Scientist: What kind of surface does the binder cover on this target, a heme peroxidase from an unclassified Amycolatopsis?

Colleague: A mixed one. Loops rich in arginine, with polar side chains and exposed backbone, run beside a patch lined by tyrosine, tryptophan and isoleucine. The sequence may be only one domain of the protein. Every structure and outcome we discuss is computed; nobody has measured any binding.

Scientist: These are the starting sequences.
Target: MTTAPAVQKLVDAAGGLDIQPRARRWAHLPLCVLDAVFSINARYTSTIAVCDRYAKHQGLLTYLVDVADLATVAGDAAEQPVDELADLGHRLGPARLATDVLRNRGRTSTRGGVLKADAAVRYAEILAASDVHTLGDVTLLLADLPRLHAVESRLRTVPGNGQHDIRIGYLWMLAGTDEQVKPDRKVLRWLRQTLDHEVDVPNARQLLTDAAAALGCSPWELDNAIWRCGDTEHRS
Binder, 78 residues: GEVEDVIAHYPDAYMTVELDEPNSYLVRKEDGTILRATLNEDQSEILSAEELSLEEAKELFEEAASESIFIDEDEFFE

Predicted complex (target, then binder):
């Protein structure tokens, strides 16, 4: 059985990666949106605090779950649709949402940006208007690339989105299943360096899927390990 | 309380990055200046601000990137 040369290069390079099981997942799409927006240029502890405050304010009892337990727990917890974040933002306004609920007045990273709370509400509005309300809806979206591109074009209109879709790419990483990745710019850069040529998203997805199968991990686990490259397994 | 973010203290900044140290930030200004700023615990005051060379800023950015989820180096440094 022969593995394609590009896949074999990827498998060989992955020998240096710390591929870890996907440990935990936000159980609600609004938390994925908040995490994606508040994580840009921020320490993750700041982002977790924002998500925890939202979850507590909304009365979400089970909101960060171990992936291994997801199938046994998902039926017991009602998933909050992303519409609830949009509705909360409309009721309070972005300033009060940021100050009173999220306790984080961070702004997006470009000049003339908006509060991250404002950006998060706008992302929630676009997703809801695009008929993407829950994690399951994201799964369907990621499998439909023309529809995905249309939704992404709308998400890019949010002030302070920045270039290169970093925030949007991370959103898909948070909300997607183990089998459905959207490689972000960091991952595409790693692939380019490893393969010595540019790789577009459809080809990157196929390469990651094939390499993950050869490595015995999920595409998500491989994508995440590439994204985190250099964070773990240091010289110990 | 009065929770301020770092951008409120630097209206001419166009991008900030949280550093590993508490309440410490890289601040990229519109004119290209890069600062390392440290604020007090409730972010009401600037405790220190130090202009960095490009080399110093890239080193700190790399350290922050190892701890942060999504930092766009190309956008920060242009």
């Amino acid at each position: 059985m022969t593995t394609a040369p590009a896949v074999q290069k990827l498998v060989d390079a992955a020998g240096g990666l710390d591929i870890q099981p996907r440990a935990r997942r936000w159980a609600h799409l609004p938390l994925c949106v908040l995490d994606a927006v508040f994580s840009i240029n921020a320490r993750y502890t700041s982002t977790i605090a924002v998500c925890d405050r939202y979850a507590k304010h909304q009365g979400l009892l089970t909101y960060l779950v171990d992936v291994a337990d997801l199938a046994t727990v998902a039926g017991d917890a009602a998933e909050q649709p992303v519409d609830e974040l949009a509705d909360l933002g409309h009721r309070l306004g972005p300033a009060r949402l940021a100050t009173d609920v999220l306790r984080n007045r961070g702004r997006t990273s470009t000049r003339g940006g908006v509060l991250k709370a404002d950006a998060a509400v706008r992302y929630a509005e676009i997703l809801a208007a695009s008929d993407v309300h829950t994690l399951g809806d994201v799964t369907l979206l990621l499998a439909d690339l023309p529809r995905l591109h249309a939704v992404e074009s709308r998400l890019r209109t949010v002030p302070g989105n920045g270039q290169h879709d970093i925030r949007i790419g991370y959103l898909w990483m948070l909300a997607g299943t183990d089998e459905q990745v959207k490689p972000d710019r960091k991952v595409l850069r790693w692939l380019r360096q490893t393969l010595d040529h540019e790789v577009d998203v459809p080809n990157a997805r196929q390469l990651l899927t094939d390499a993950a199968a050869a490595l015995g991990c999920s595409p998500w686990e491989l994508d995440n390990a590439i994204w985190r490259c250099g964070d773990t397994e240091h010289r110990s | 309380g009065e929770v301020e973010d770092v951008i409120a203290h630097y209206p001419d900044a166009y991008m900030t990055v949280e550093l590993d140290e508490p309440n410490s930030y890289l601040v990229r200004k519109e004119d290209g200046t890069i600062l390392r700023a440290t604020l007090n615990e409730d972010q009401s005051e600037i405790l220190s601000a130090e202009e960095l060379s490009l080399e110093e800023a890239k080193e700190l950015f790399e350290e922050a990137a190892s701890e942060s989820i999504f930092i766009d180096e190309d956008e920060f440094f242009e």

Scientist: The first mutant is Glu18Ala, in the binder's first strand. What happens?

Colleague: Predicted affinity decreases, so the starting binder remains the working design. Glu18's side chain hydrogen-bonds to the target's Ser46 and to the backbone of its Arg43, and its backbone pairs with the target's Asn41. The mutant has no reliable modelled pose. Alanine can't make those side-chain bonds, which probably matters here.

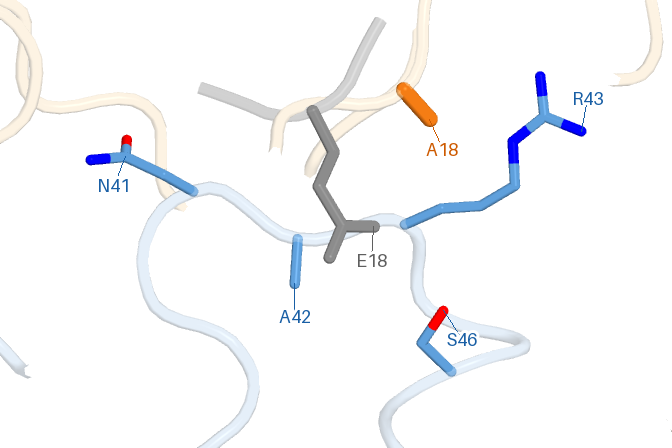
Glu18Ala in close-up, with the old side chain gray, the new one orange, and the target's Asn41, Ala42, Arg43 and Ser46 blue. Only one of the repeated predictions is pictured each time, with dashes for its possible hydrogen bonds; the text goes by what most predictions agree on, which may be fewer bonds.

Scientist: Next is Ile7Tyr, in a binder loop against the target's Arg107.

Colleague: The modelled interaction gets much stronger, and Tyr7 is carried forward. Both side chains pack on Arg107, but the binder's Glu4 also gains a backbone-to-backbone hydrogen bond with the target's Arg103. Tyrosine's aromatic ring may suit an arginine better than isoleucine does, though so few changed contacts don't fully account for so large a gain.

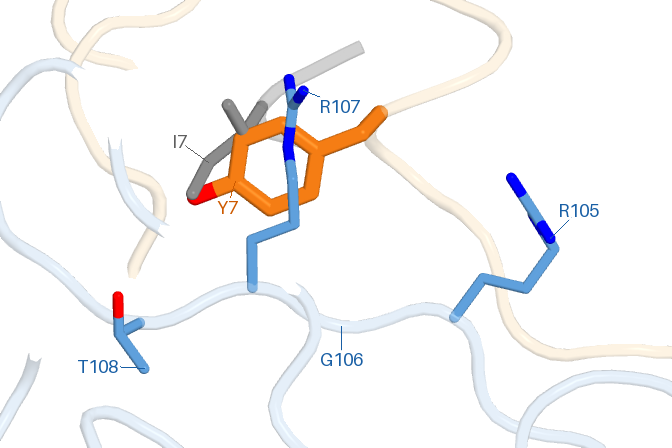
Ile7Tyr beside the target's Arg105, Gly106, Arg107 and Thr108.

Scientist: What about Ile69Val? That loop residue packs on the target's Ser39, Tyr170 and Trp227.

Colleague: Predicted affinity drops sharply, and Ile69 stays. The mutant has no dependable pose, so its contacts can't be read. Valine is smaller, and may fill this site less well beside the present neighbors.

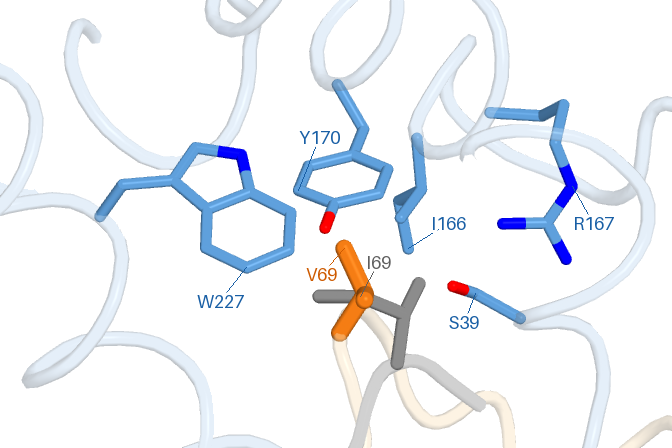
Ile69Val laid onto the earlier design's pose, near the target's Ser39, Ile166, Arg167, Tyr170 and Trp227.

Scientist: Now four substitutions together: Tyr14Gln/Met15Tyr in the first strand and Phe70Asn/Ile71His in the later loop.

Colleague: The modelled interaction gets weaker, so none is kept. Tyr15 and Asn70 actually gain contacts: Tyr15 reaches from the target's Asn41 to Thr110, and Asn70 bonds to Ser39. But Gln14 loses the target's Arg111, the pose shifts, and Glu4 gives up its contacts with the target's Asn104. The contacts pull both ways and don't single out a cause.

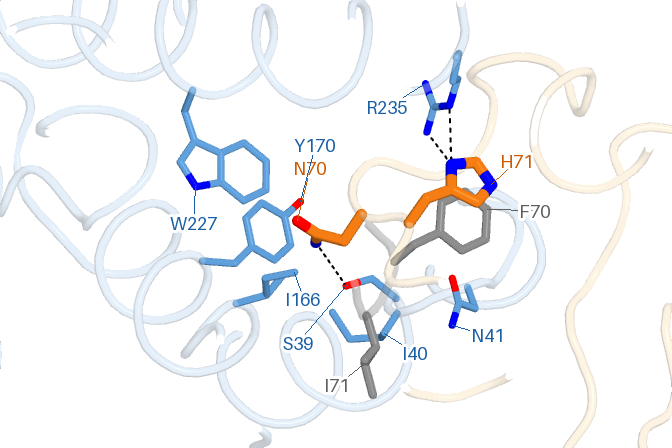
Phe70Asn and Ile71His near the target's Ser39, Ile40, Asn41, Ile166, Tyr170, Trp227 and Arg235.

Scientist: And Asp5Ala/Ala13Glu/Tyr14Trp/Ile69Met?

Colleague: Predicted affinity falls a long way; the working design is unchanged. Before, Asp5 forms a salt bridge with the target's Arg105, Tyr14 packs on Thr110 and Arg111, and Ala13 has no steady contact. Afterwards no pose is trustworthy. Losing Asp5's charge is a plausible contributor, but the four changes aren't separated.

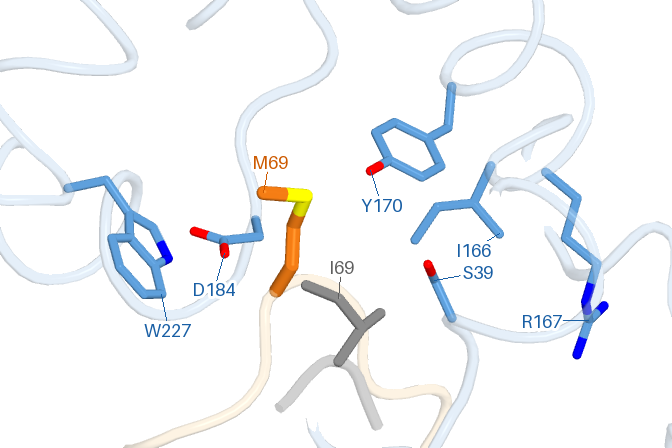
Ile69Met near the target's Ser39, Ile166, Arg167, Tyr170, Asp184 and Trp227.

Scientist: Take Phe70Ile alone. Phe70 only grazes the target's Asn41 and Ile166 in the working design.

Colleague: The modelled interaction weakens greatly, so Phe70 remains. Oddly, Ile70 touches more: the target's Ser39, Ile40, Ile166 and Tyr170, plus a backbone pairing with Asn41. The pose shifts, however, and Glu4 loses Asn104. The contacts don't explain a loss this large.

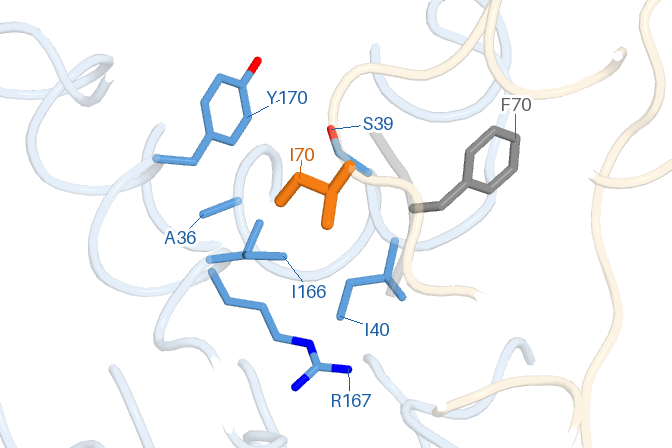
Phe70Ile, with the old binder laid onto the new pose, near the target's Ala36, Ser39, Ile40, Ile166, Arg167 and Tyr170.

Scientist: Next, Val3Ala/Tyr7Phe/Glu18Ala/Glu62Lys.

Colleague: Much weaker in the predictions, and nothing is carried forward. Ala18 keeps only packing on the target's Arg43, Ala3 hardly meets Arg103, and Phe7 moves from Arg107 to Arg105 and Gly106. Position 62 sits at the edge of Arg235 either way. The missing hydrogen bonds at 18 fit the loss, as alanine has no polar side chain to replace them.

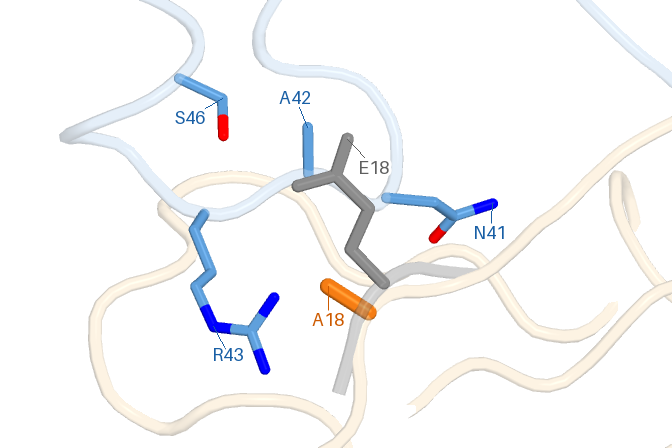
Glu18Ala in the four-substitution mutant, near the target's Asn41, Ala42, Arg43 and Ser46.

Scientist: What does Met15Tyr/Glu18Asp/Leu19Arg/Glu21Ile do?

Colleague: Predicted affinity decreases strongly, leaving the working design as it was. Met15 packs on the target's Ser109, Leu19 lies at the fringe of Arg43, and Glu21 has no steady partner; the mutant's own contacts are unreliable. Asp18 keeps the negative charge but is shorter, so it may not reach Glu18's partners.

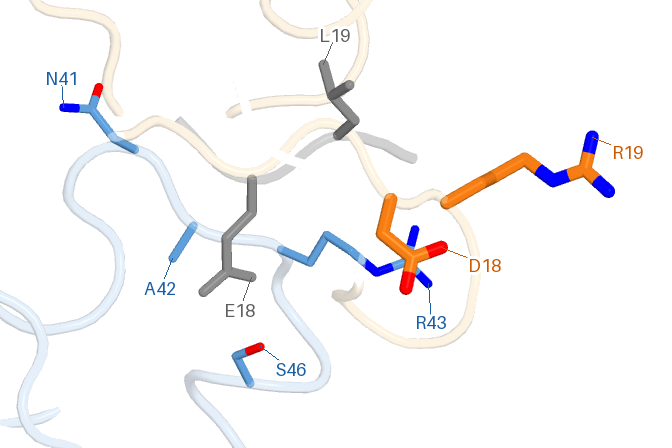
Glu18Asp and Leu19Arg laid onto the earlier design's pose, near the target's Asn41, Ala42, Arg43 and Ser46.

Scientist: Then Gly1Glu/Glu4Ile/Ser68Ala/Phe70His, all in loops?

Colleague: Another large predicted loss, with no substitution retained. Glu4 bonds to the target's Asn104 and pairs through its backbone with Arg103 and Arg105. Ser68's side chain bonds to the backbone of Ala42. Isoleucine and alanine can't make such side-chain bonds, a likely part of the problem, though the mutant gives no clear pose.

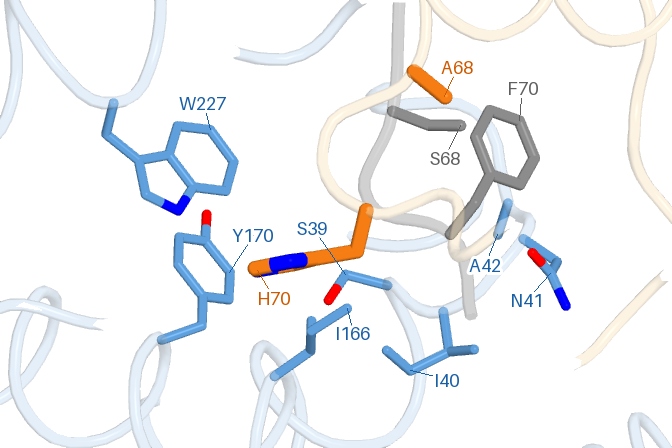
Phe70His and Ser68Ala near the target's Ser39, Ile40, Asn41, Ala42, Ile166, Tyr170 and Trp227.

Scientist: How does Ala13Gln/Thr16Leu/Val17Asn/Ile71Ser fare?

Colleague: The modelled interaction is far weaker, so all four are dropped. Only Val17 has a firm contact beforehand, packing on the target's Asn41; Thr16 and Ile71 merely skim that residue. With no confident model of the mutant, the contacts leave the size of the loss unexplained.

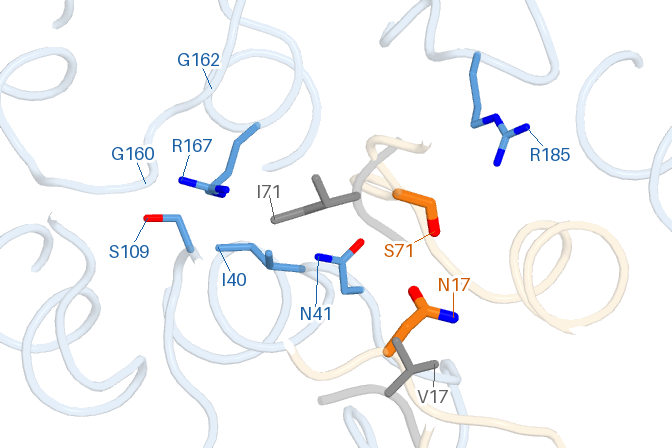
Ile71Ser and Val17Asn near the target's Ile40, Asn41, Ser109, Gly160, Gly162, Arg167 and Arg185.

Scientist: And Glu4Met/Tyr14Arg/Glu18Met/Glu30Leu?

Colleague: Predicted affinity plunges, and the working design stands. Glu30 makes a salt bridge with the target's Arg111, while Glu4 and Glu18 hold the hydrogen bonds already described. The mutant's pose is uncertain. Removing three negative charges opposite an arginine-rich surface probably hurts, but their shares can't be divided.

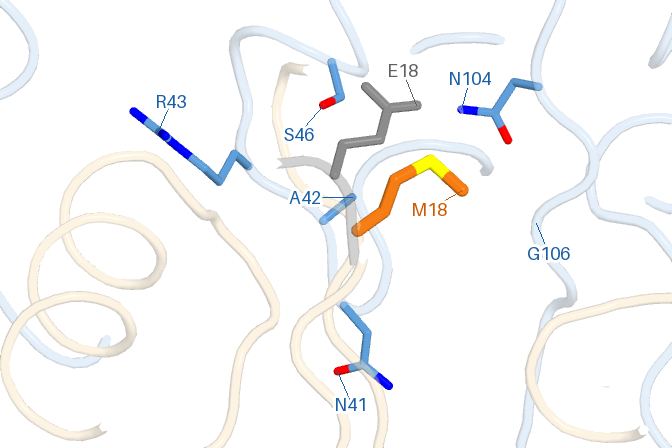
Glu18Met near the target's Asn41, Ala42, Arg43, Ser46, Asn104 and Gly106.

Scientist: The next mutant is Met15Gln/Phe70Ile/Ile71Thr/Glu78Ala.

Colleague: Predicted affinity increases, and all four join Tyr7 in the working design. Gln15 bonds to the target's Asn41 and to the backbone of Ser109, which suits a polar side chain. Ile70 packs on Ile40, Tyr170 and Trp227 and pairs with Asn41's backbone. Thr71 makes only glancing contacts, and position 78 has none that is steady. Phe70Ile does badly alone, so its companions seem to matter; which one is untested.

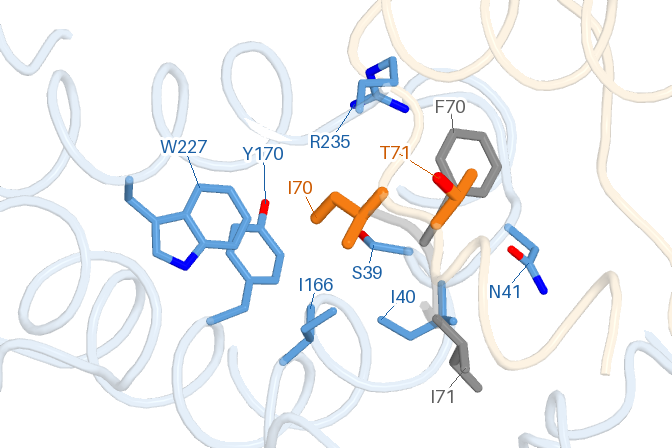
Phe70Ile and Ile71Thr near the target's Ser39, Ile40, Asn41, Ile166, Tyr170, Trp227 and Arg235.

Scientist: On that new background, Val3Asn. Val3 packs on the target's Arg103 and Arg105.

Colleague: The modelled interaction becomes much weaker, so Val3 stays. Asn3 has no lasting contact, and Glu4 loses its backbone pairings with those arginines. Glu62 finds salt bridges with the target's Arg185 and Arg189, evidently not enough to compensate. Polar asparagine may simply pack less well than valine here.

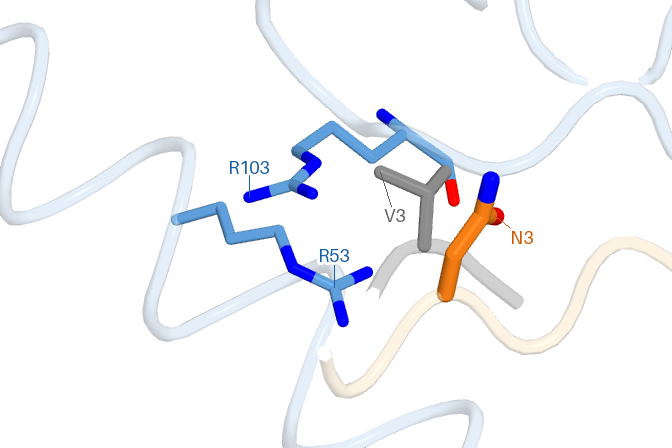
Val3Asn, with the old binder laid onto the new pose, near the target's Arg53 and Arg103.

Scientist: Now Tyr14Lys/Gln15Met/Val17Lys/Ile69Val.

Colleague: Stronger again in the predictions, and all four are carried forward. Lys14 keeps the target's Thr110 but leaves Arg111. Met15 trades hydrogen bonds for packing on Asn41, Thr108 and Ser109, and Lys17 still packs on Asn41. Val69 meets Tyr44, Tyr170 and Trp227, where a nonpolar side chain fits well. Tyr7 also gains a side-chain bond to Arg107's backbone. No single substitution can claim the gain.

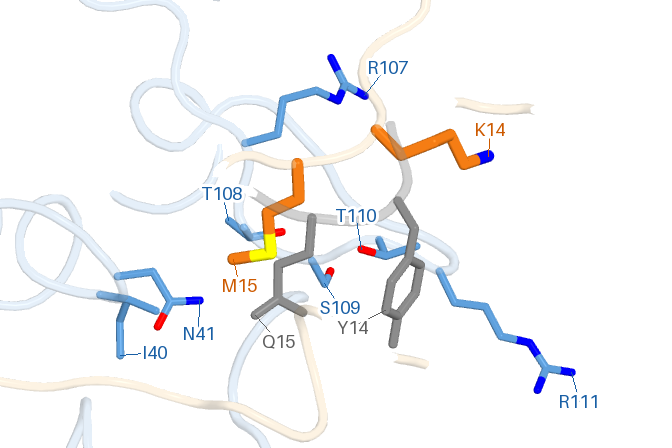
Gln15Met and Tyr14Lys near the target's Ile40, Asn41, Arg107, Thr108, Ser109, Thr110 and Arg111.

Scientist: What about Arg28His, in the second strand?

Colleague: Predicted affinity decreases, so Arg28 is kept. Either residue packs on the target's Thr110. Elsewhere the binder's Asp72 gains a salt bridge with Arg167, while Met15 loses Asn41 and Ile70 loses Trp227. That mixed exchange doesn't clearly explain the result.

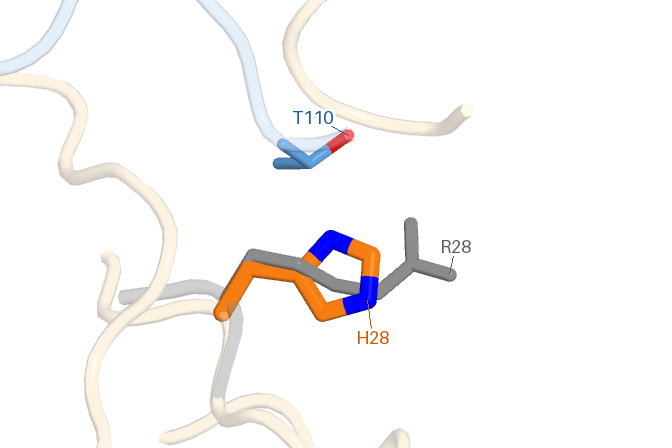
Arg28His beside the target's Thr110.

Scientist: Next, Ala13Leu/Lys14Leu/Glu18Trp/Glu67Arg.

Colleague: A steep predicted loss; the working design is unaltered. Trp18 packs on the target's Arg43 but makes none of Glu18's hydrogen bonds. Arg67 loses its packing on Arg43 and its backbone pairing with Tyr44. Leu14 still packs on Thr110, and position 13 matters little by contact. Tryptophan's lack of a carboxylate is one reasonable explanation.

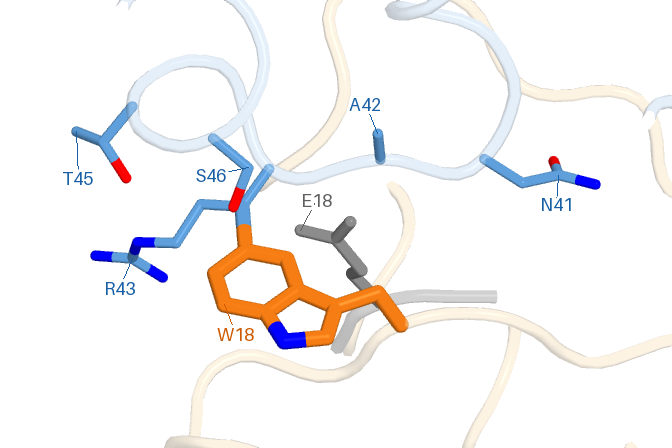
Glu18Trp near the target's Asn41, Ala42, Arg43, Thr45 and Ser46.

Scientist: Then Asp5His/Ser68Arg/Val69Thr/Glu75Asp?

Colleague: The modelled interaction weakens severely, and none is adopted. Arg68 gains salt bridges with the target's Asp184 and Asp223 but loses Ala42. His5 drops the salt bridge to Arg105, Thr69 keeps only Tyr44, and Asp75, in the second helix, loses its backbone bonds to Thr110. Threonine's added polarity may suit the aromatic patch poorly, but the effects are entangled.

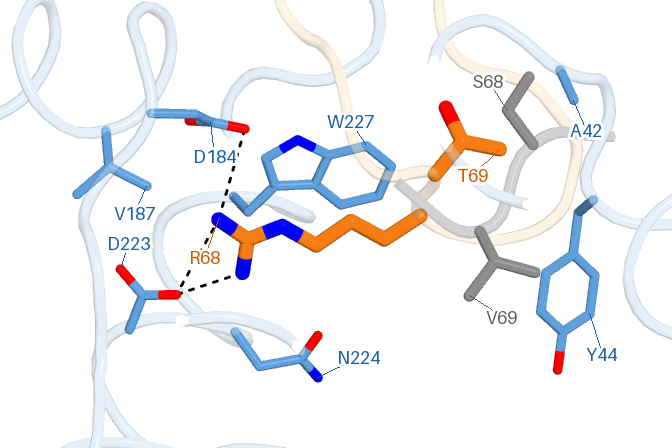
Ser68Arg and Val69Thr, with the old binder laid onto the new pose, near the target's Ala42, Tyr44, Asp184, Val187, Asp223, Asn224 and Trp227.

Scientist: And Thr16Val/Glu18Arg/Leu19Thr/Arg28Glu?

Colleague: Predicted affinity falls drastically, so the working design is kept. Its Glu18 bonds and Arg28's packing on Thr110 can't be traced in the mutant, which lacks a clear pose. Arg18 would put positive charge near the target's Arg43, a likely source of repulsion.

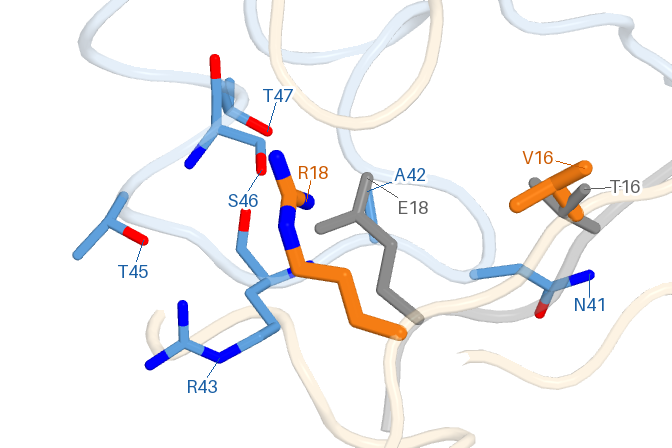
Glu18Arg and Thr16Val laid onto the earlier design's pose, near the target's Asn41, Ala42, Arg43, Thr45, Ser46 and Thr47.

Scientist: Which design finishes best?

Colleague: The one carrying Ile7Tyr, Tyr14Lys, Val17Lys, Ile69Val, Phe70Ile, Ile71Thr and Glu78Ala, with position 15 back to methionine. Its predicted affinity is far above the starting binder's.
Final binder: GEVEDVYAHYPDAKMTKELDEPNSYLVRKEDGTILRATLNEDQSEILSAEELSLEEAKELFEEAASESVITDEDEFFA

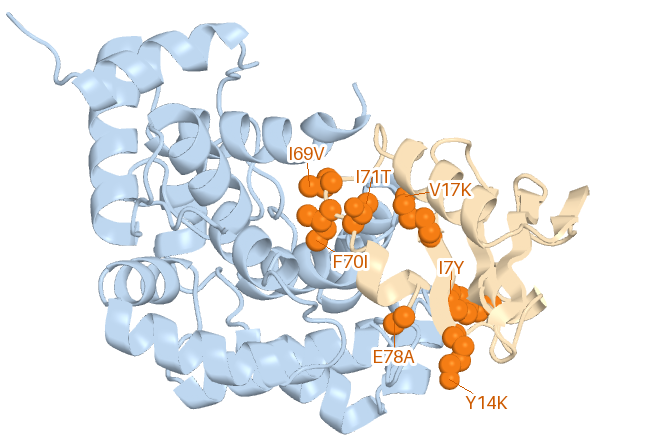
The whole final complex, with the target pale blue, the binder pale orange, and the side chains that differ from the start as orange spheres.

Scientist: So what does this target want from a binder?

Colleague: The predictions favor glutamate at 18 above all. Alanine loses there even alone, and aspartate, methionine, tryptophan and arginine appear only in mutants that lose. It needs both the negative charge and the reach to bond around the target's Arg43 and Ser46.

Along the arginine loops, they favor tyrosine over isoleucine at 7 and valine over asparagine at 3. Asp5 and Glu4 look worth keeping, as does Ser68 against Ala42's backbone, but their replacements were only tried in groups.

At the aromatic patch, small nonpolar side chains at 69 and 70 work as a set: Val69 and Ile70 each fail alone beside the original neighbors, yet both belong to the final design. Methionine or threonine at 69, and asparagine or histidine at 70, occur only in losing groups.

In the strands, Lys14, Met15 and Lys17 are accepted together, and arginine beats histidine at 28.

What to avoid is losing acidic side chains that face the target's arginines, putting positive charge against Arg43, and judging a substitution by its number of contacts. Several mutants gain contacts and still lose predicted affinity.